# Reading a minibinder's interface with ribonuclease Z

The target is ribonuclease Z from Flavobacterium, possibly just one domain of it. The site is largely a helical surface where acidic side chains surround hydrophobic ones, with neighbouring strands and loops.

Target sequence: MKVEAHGHTNILKDTQGDLTAFIMKVSHEHKSFSDKNLVVDLSAHQSLTKKHLIEFTPLCRMHSKGKKSFVIVCENVNFTEMPKELVVVPTRQEALDLIEMDEIERDLGF

Starting binder, 89 residues: DEEEEEEEAASAVVKILLELALKILEKLIKMLAELGVEESYRELAEKIKRRVERAARSKDSREARRFIREQLKTIRSLAEVVKEAEENQ

Predicted starting complex, target first:
């Protein structure tokens, strides 16, 4: 797992190719990540499906309790087929743009 | 087809970004008026909101995405004006 800090956001990239192990590691170490927005970068994976991404739901719920954004970067998955609570975008830049708006929204008291 | 799915995902993200931008701008306009800050800030927020509304009706998602990214810095600055005005009450 590679961790990149970007302002108020940590970008976590899976480098091992085992999503279940990745989710378990981030969930186990979540206290270390709970104070920032999270981008889960799955761009190294080529054949992910809706079923794979739904496995992130418990982690997303745990992170959202701290009122920080949780965004998945994954190409080739239809965002509209995901549960509402899972935000999936095709690129890192779109994830960062969305997080910026989430932060503005929170700053204004939504 | 993976390319078609990728384009649909990008379009869906643009719709979310435009809707969030409108929600934020509506709040900013209200708060700028209520806090009595210089009117030019509210006028700028209203101008951006009208352009976002036009972009939301466009089918050119690439242009809309570029437009929103260009406005993020200004929207952030307007939010900071609001926060500073609230802190000085």
């Amino acid at each position: 797992m590679k961790v990149e800090a970007h302002g108020h956001t940590n970008i976590l990239k899976d480098t091992q190719g085992d999503l279940t192990a990745f989710i378990m590691k981030v969930s186990h170490e979540h206290k270390s990540f709970s104070d920032k927005n999270l981008v889960v970068d799955l761009s190294a994976h080529q054949s992910l499906t809706k079923k794979h991404l739904i496995e992130f739901t418990p982690l997303c719920r745990m992170h959202s309790k701290g009122k920080k954004s949780f965004v998945i970067v994954c190409e080739n998955v239809n965002f509209t087929e995901m549960p509402k609570e899972l935000v999936v975008v095709p690129t890192r830049q779109e994830a960062l743009d969305l997080i910026e708006m989430d932060e503005i929204e929170r700053d204004l008291g939504f | 087809d993976e390319e078609e799915e990728e384009e649909e995902a990008a379009s869906a993200v643009v719709k979310i970004l435009l809707e969030l931008a409108l929600k934020i701008l509506e709040k900013l306009i209200k708060m700028l008026a209520e806090l009595g800050v210089e009117e030019s800030y509210r006028e700028l927020a209203e101008k951006i909101k009208r352009r976002v509304e036009r972009a939301a009706r466009s089918k050119d998602s690439r242009e809309a995405r570029r437009f929103i990214r260009e406005q993020l810095k200004t929207i952030r600055s307007l939010a900071e004006v609001v926060k500073e005005a609230e802190e000085n009450q």

The binder meets this site with its first and third helices. Every structure and verdict here comes from computation, not measurement. Each variant edits the incumbent, the best design so far. Edited positions belong to the binder, and the partners they touch belong to the target.

## Leu20→Met/Arg51→Gln/Leu72→Ala

Problem: Do these edits compromise predicted binding relative to the starting design?

Solution: No, they improve it, and this variant becomes the incumbent. Flexible Met20 keeps target Met101 and trades Leu98 for Asp102. Small Ala72 leaves Asp97 and Met101 for Glu100, while position 51 stays off the interface. Repacking around Met101 may help, but no edit is isolated.

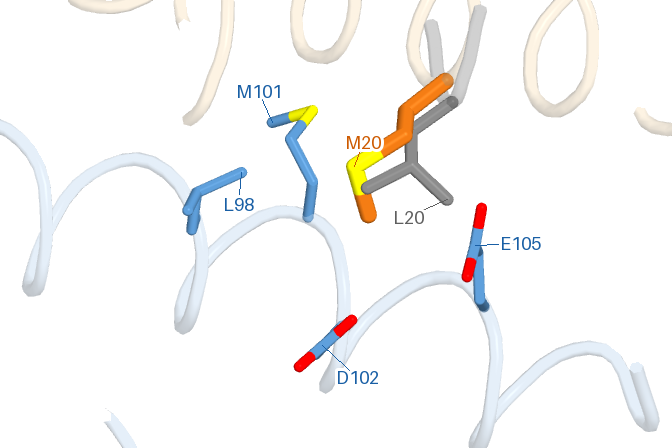
Leu20→Met near target Leu98, Met101 and Asp102, with the old side chain gray, the new orange and the target blue. Throughout, dashed lines are the polar contacts of just the one model drawn; the text counts only contacts that most of the models share.

## Arg65→His/Ala79→Phe

Problem: Does this pair leave predicted binding intact?

Solution: No, it impairs it severely. His65 replaces a salt bridge to target Glu94 with a hydrogen bond to Asp97. The binder's new Phe79 adds Asp107 to its Leu108 contact, but binder Ile75 and Lys83 lose packing, so the ring may be crowding its neighbours.

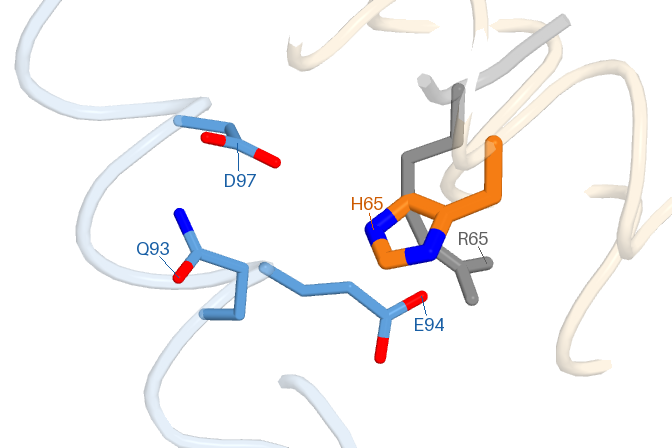
Arg65→His near target Gln93, Glu94 and Asp97.

## Ala9→Met/Ala10→His

Problem: Does this variant show enhanced predicted affinity over the incumbent?

Solution: Yes, enhanced, and both edits carry forward. The alanines hardly reached the target. Met9 now lies against its Glu75, Asn78 and Pro90, while His10 meets Pro90 and hydrogen-bonds to Glu94. The longer side chains plausibly extend the interface.

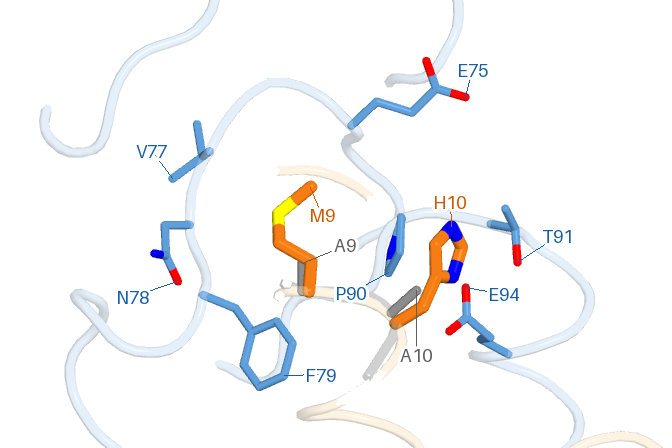
Ala9→Met/Ala10→His near target Glu75, Asn78, Pro90 and Glu94.

## Lys23→Leu/Ala79→Lys

Problem: What's the likely effect of these edits?

Solution: Likely no real change, so the incumbent stays. Leu23 keeps target Phe110 but gives up the salt bridge to Glu105. Lys79 gains one to Asp107, which binder Arg76 loses. The exchanges may cancel.

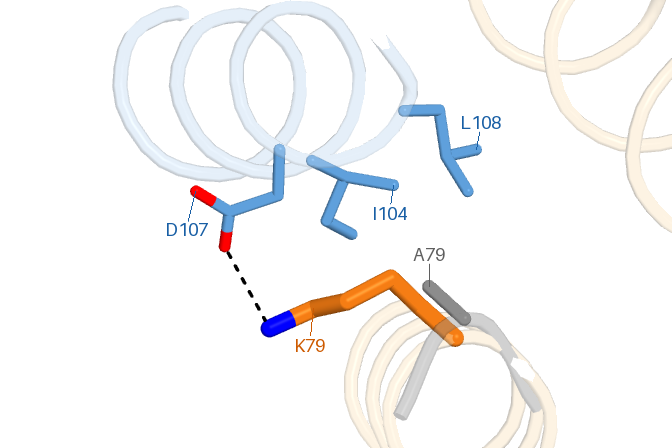
Ala79→Lys near target Ile104, Asp107 and Leu108.

## His10→Asp/Met20→His/Arg69→Thr

Problem: Does this trio compromise predicted binding?

Solution: Yes, heavily. Asp10 loses hold of target Pro90 and Glu94, and Thr69 offers Asp97 a hydrogen bond in place of a salt bridge. His20 gains a hydrogen bond to Glu105, but the binder becomes more negative against an acidic surface, a plausible cost.

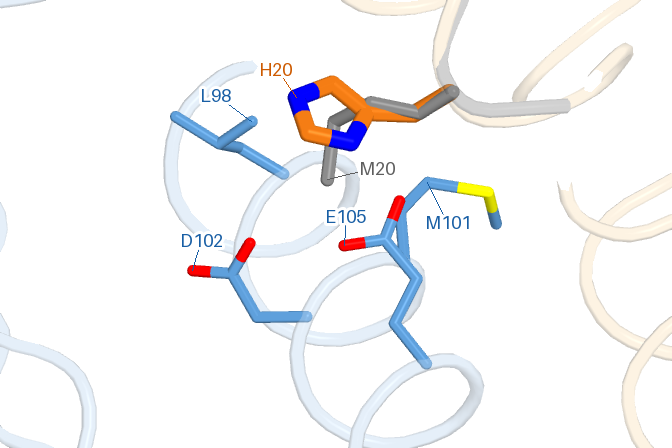
Met20→His near target Leu98, Met101 and Glu105.

## His10→Glu/Leu28→Met

Problem: Is binding predicted to survive these edits intact?

Solution: No, it is impaired. Met28 touches target Leu108 just as leucine did. Glu10 only grazes Glu94, losing the hydrogen bond and the Pro90 contact, which makes this acid the likelier culprit.

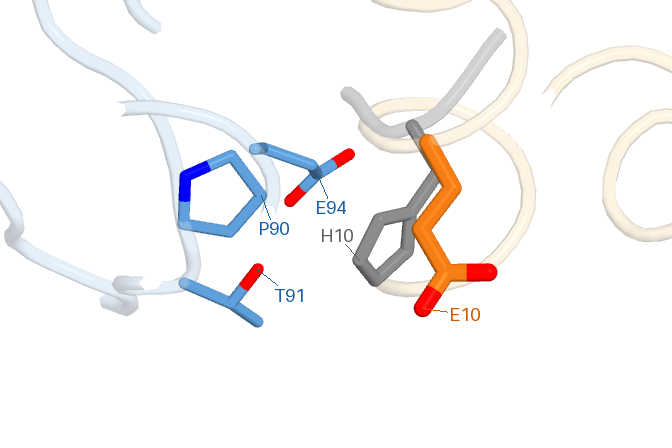
His10→Glu near target Pro90, Thr91 and Glu94.

## Leu28→Met/Arg69→Ile/Arg76→Leu

Problem: Is this variant's modelled affinity enhanced?

Solution: No, greatly diminished. Met28 retains target Leu108, Ile69 touches Asp97 and Leu76 keeps Ile104. Gone are the arginines' salt bridges to Asp97, Glu100, Glu103 and Asp107, although binder Arg65 picks up Asp97. These particular hydrophobic replacements may compensate poorly.

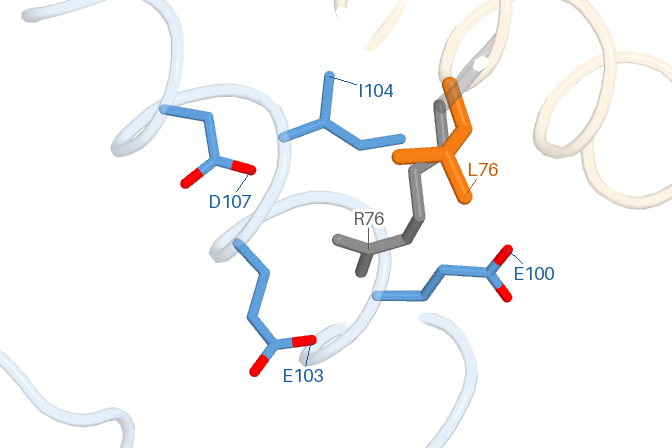
Arg76→Leu near target Glu100, Glu103, Ile104 and Asp107.

## Leu17→His/Lys27→Leu

Problem: What are these edits likely to do?

Solution: They likely cause a large loss in binding. His17 shifts from target Asp97 to Glu94, placing a polar ring against Leu98, and binder His10 loses Glu94. Leu27 keeps Phe110 but cannot hydrogen-bond to Leu108's backbone as lysine did. Either edit could be responsible.

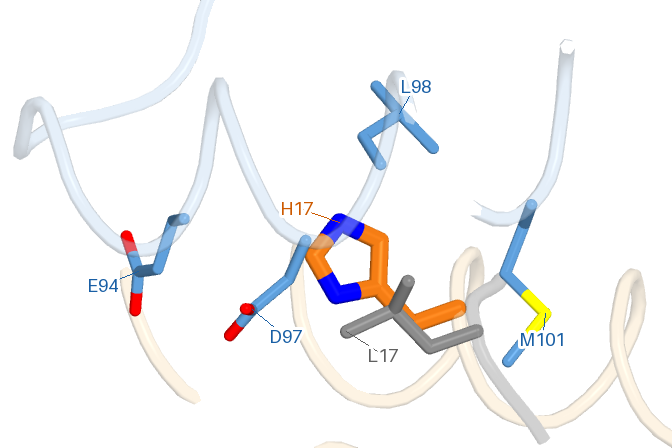
Leu17→His near target Glu94, Asp97 and Leu98.

## Lys23→Arg/Arg65→Phe

Problem: Does this pair compromise computed binding?

Solution: No, it matches the incumbent, which stays. Arg23 reproduces lysine's contacts with target Glu105 and Phe110. Phe65 rests on Glu94 without the salt bridge, suggesting that losing this bridge alone does not explain the earlier His65 variant.

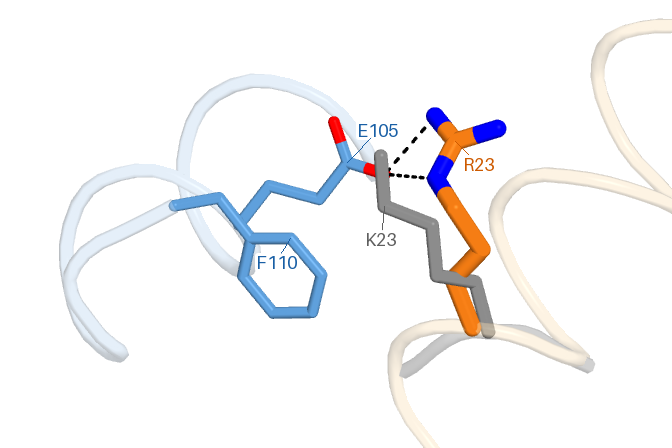
Lys23→Arg near target Glu105 and Phe110.

## Met20→Leu/Ala72→Asp/Ile75→Phe

Problem: Do these edits leave modelled binding intact?

Solution: No, they weaken it sharply. Leu20 keeps target Met101 but drops Asp102, and bulky Phe75 adds Met101 to its Ile104 contact. Asp72 brings a negative charge close to Asp97, making repulsion a reasonable suspect.

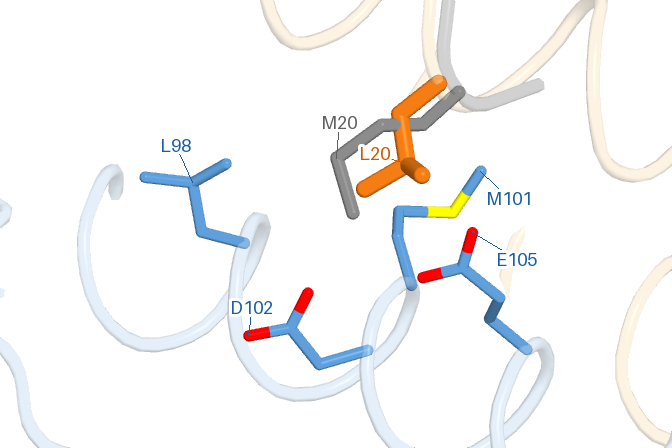
Met20→Leu near target Met101 and Asp102.

## Val13→Ala/Lys23→Glu

Problem: Does this variant gain predicted affinity?

Solution: No, it loses a great deal. Ala13 keeps target Val89 but no longer reaches Phe79 or Glu94, and binder His10 loses its hydrogen bond. Glu23 faces Glu105 with a like charge where there was a salt bridge. Lost packing and repulsion may both contribute.

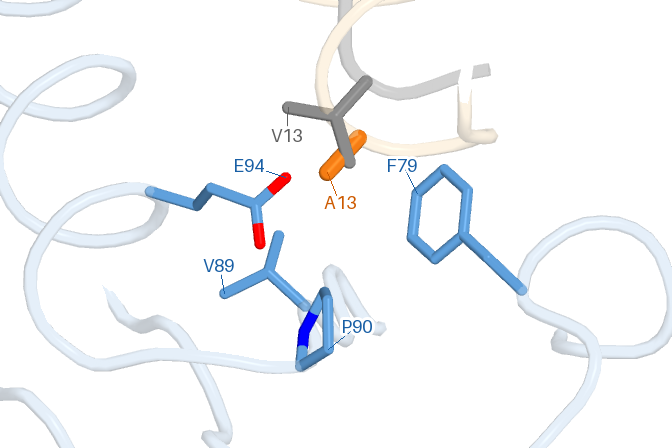
Val13→Ala near target Phe79, Val89 and Glu94.

## Leu28→Ala/Arg69→Phe

Problem: What's the likely effect of this pair?

Solution: Likely a loss in binding. Ala28 falls short of target Leu108, and Phe69 abandons Gln93 and Asp97. Neither makes a steady contact, so even a large side chain can leave a position unused.

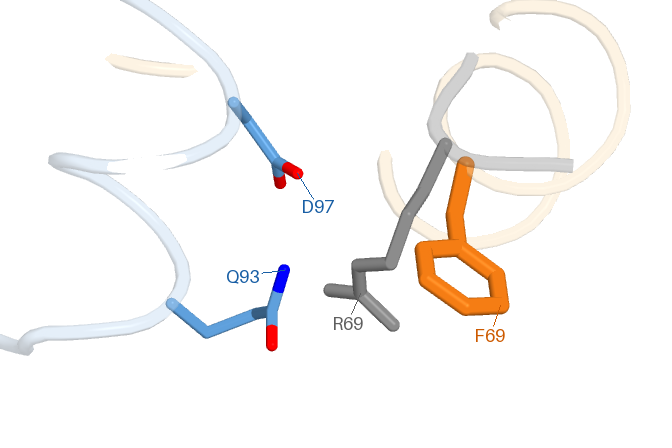
Arg69→Phe near target Gln93 and Asp97.

## Arg69→Met/Arg76→Gly

Problem: Do these edits compromise predicted binding?

Solution: No, they match the incumbent without replacing it. Both arginines' salt bridges vanish, and Gly76 merely brushes target Ile104. However, Met69 spreads across Asp97, Glu100 and Met101, and binder Arg65 switches from Glu94 to Asp97. New packing may compensate, and the original bridges are evidently not indispensable.

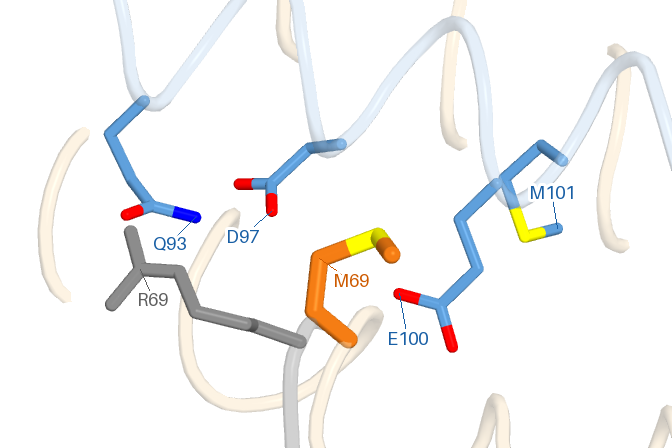
Arg69→Met near target Asp97, Glu100 and Met101.

## His10→Tyr/Met20→Lys/Arg76→Lys

Problem: Does predicted binding remain intact here?

Solution: No, it is impaired. Lys20 gains salt bridges to target Asp102 and Glu105, but Lys76 loses all of arginine's. Tyr10 covers Pro90 and Glu94 without the hydrogen bond, and binder Ala12 and Val13 leave target Phe79. Added charge pairs do not guarantee a gain.

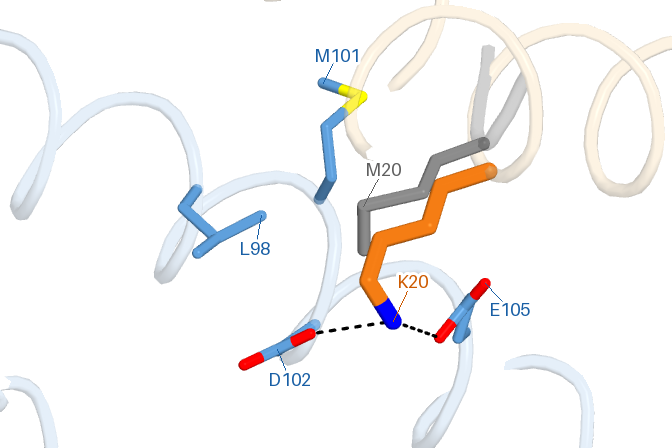
Met20→Lys near target Met101, Asp102 and Glu105.

## Glu6→Val/Ile75→Met/Ala79→Val

Problem: Does this variant show enhanced modelled affinity?

Solution: Yes, enhanced, and it becomes the incumbent. Val6 removes an acid and just reaches target Glu75. Met75 moves from Ile104 to Met101, and Val79 keeps Leu108. Binder Met9 and Ile16 gain Val77 and Leu98, respectively. Better hydrophobic fit is plausible, though the credit cannot be divided.

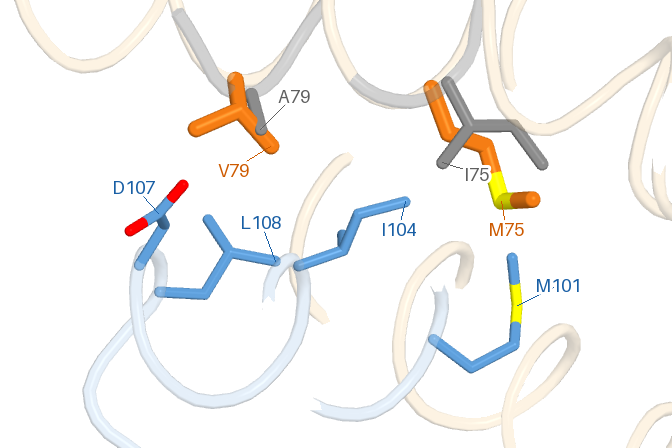
Ala79→Val and Ile75→Met near target Met101, Ile104 and Leu108.

## Glu8→Ala/Lys23→Arg

Problem: What's the likely effect of these substitutions?

Solution: Likely no real change, and the incumbent stays. Position 8 has no steady contact either way. Arg23 keeps target Phe110 and restores a salt bridge to Glu105, perhaps offset by binder Lys83 losing its bridge to Asp107.

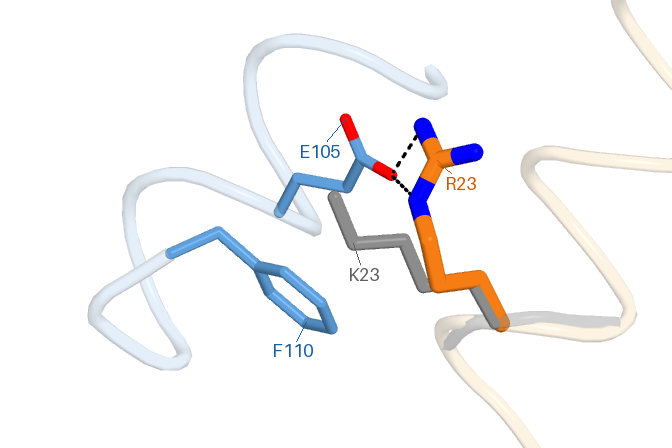
Lys23→Arg near target Glu105 and Phe110.

## His10→Glu/Ile24→Leu/Arg76→Lys

Problem: Does this trio compromise computed binding?

Solution: Yes, severely. Glu10 again loses target Pro90 and the Glu94 hydrogen bond. Lys76 bridges to Glu100 but not Glu103. Leu24 loses Met101, as does binder Met75, so the hydrophobic centre may also be loosening.

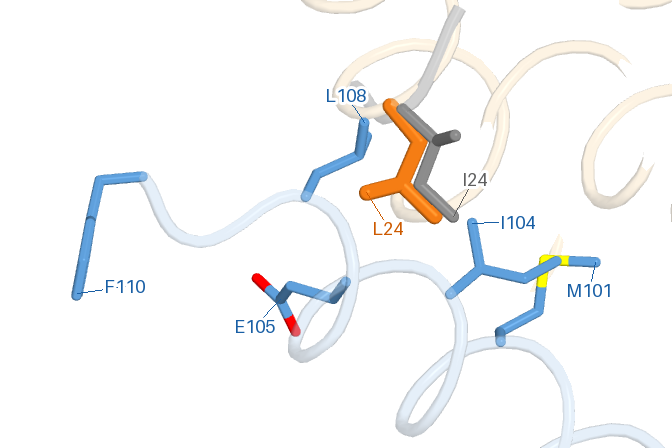
Ile24→Leu near target Met101, Ile104 and Glu105.

## Arg65→His/Arg76→Phe/Lys83→Tyr

Problem: Do these edits leave predicted binding intact?

Solution: No, they impair it. His65 hydrogen-bonds to target Asp97, Phe76 keeps Ile104, and Tyr83 hydrogen-bonds to Asp107's backbone. These seemingly fail to repay the salt bridges lost to Glu94, Glu100, Glu103 and Asp107.

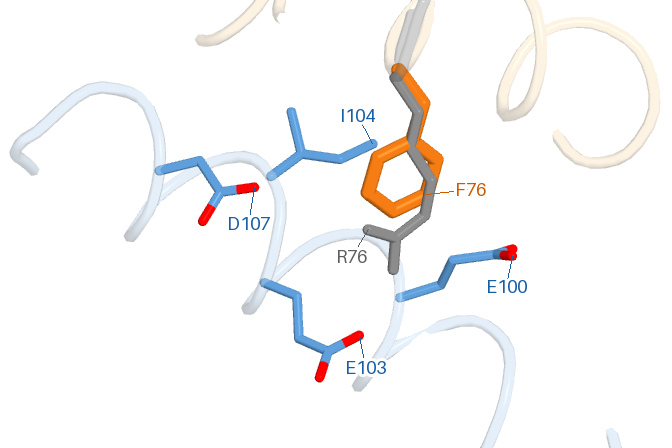
Arg76→Phe near target Glu100, Glu103 and Ile104.

## Ile24→Val/Arg69→Glu/Arg76→Glu

Problem: Is this variant's predicted affinity enhanced?

Solution: No, diminished. Val24 trades target Met101 for Leu108. Glu69 and Glu76 turn salt bridges into like-charge encounters with Asp97 and Glu100, respectively, which probably contributes to the loss.

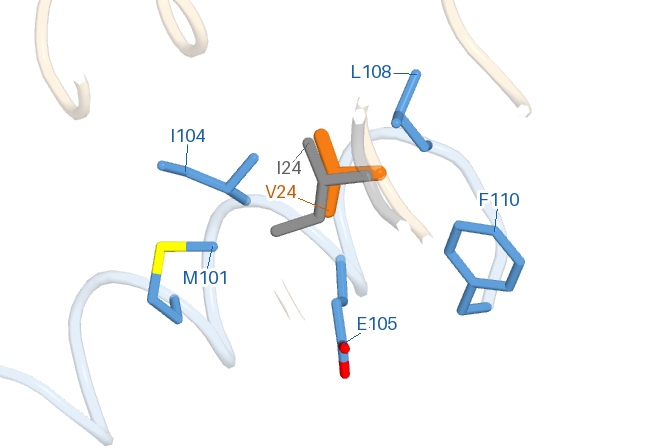
Ile24→Val near target Met101, Ile104 and Leu108.

## What this target wants

The best design combines Glu6→Val/Ala9→Met/Ala10→His/Leu20→Met/Arg51→Gln/Leu72→Ala/Ile75→Met/Ala79→Val. It is predicted to bind far better than the start, with a confidently modelled interface.

Final binder: DEEEEVEEMHSAVVKILLEMALKILEKLIKMLAELGVEESYRELAEKIKRQVERAARSKDSREARRFIREQAKTMRSLVEVVKEAEENQ

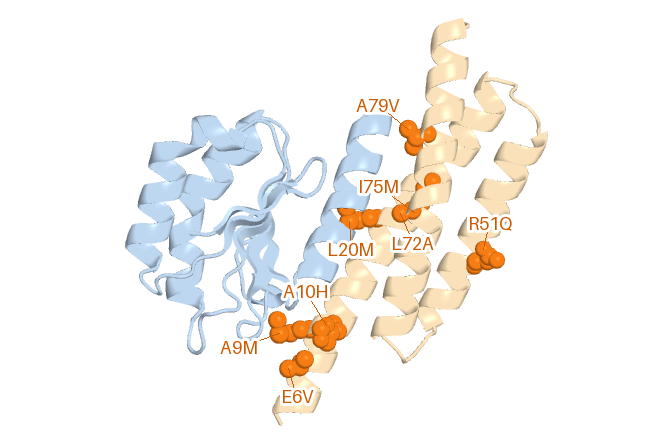
The final complex, with the target pale blue, the binder pale orange and side chains that differ from the start as orange spheres.

The predictions favor a hydrophobic strip on the binder. Met9, Val13 and Ile16 cover the target's Pro90, Val89 and Phe79. Binder Leu17, Met20, Ile24 and Met75 meet the Leu98, Met101 and Ile104 patch, while Leu28 and Val79 hold Leu108. At binder position 10 they favor histidine, which both packs on Pro90 and hydrogen-bonds to Glu94, and at 72 a small, uncharged residue.

Around this strip, the predictions favor basic side chains facing the target's acids: binder Arg69, Arg76 and Lys83, with more latitude at 23 and 65. Individual salt bridges appear replaceable when other contacts compensate. They disfavor variants with acids at binder positions 10, 23, 69, 72 or 76, alanine at 13 or 28, histidine at 17, or phenylalanine at 75 or 79. Because the edits came in groups, each of these preferences remains an inference.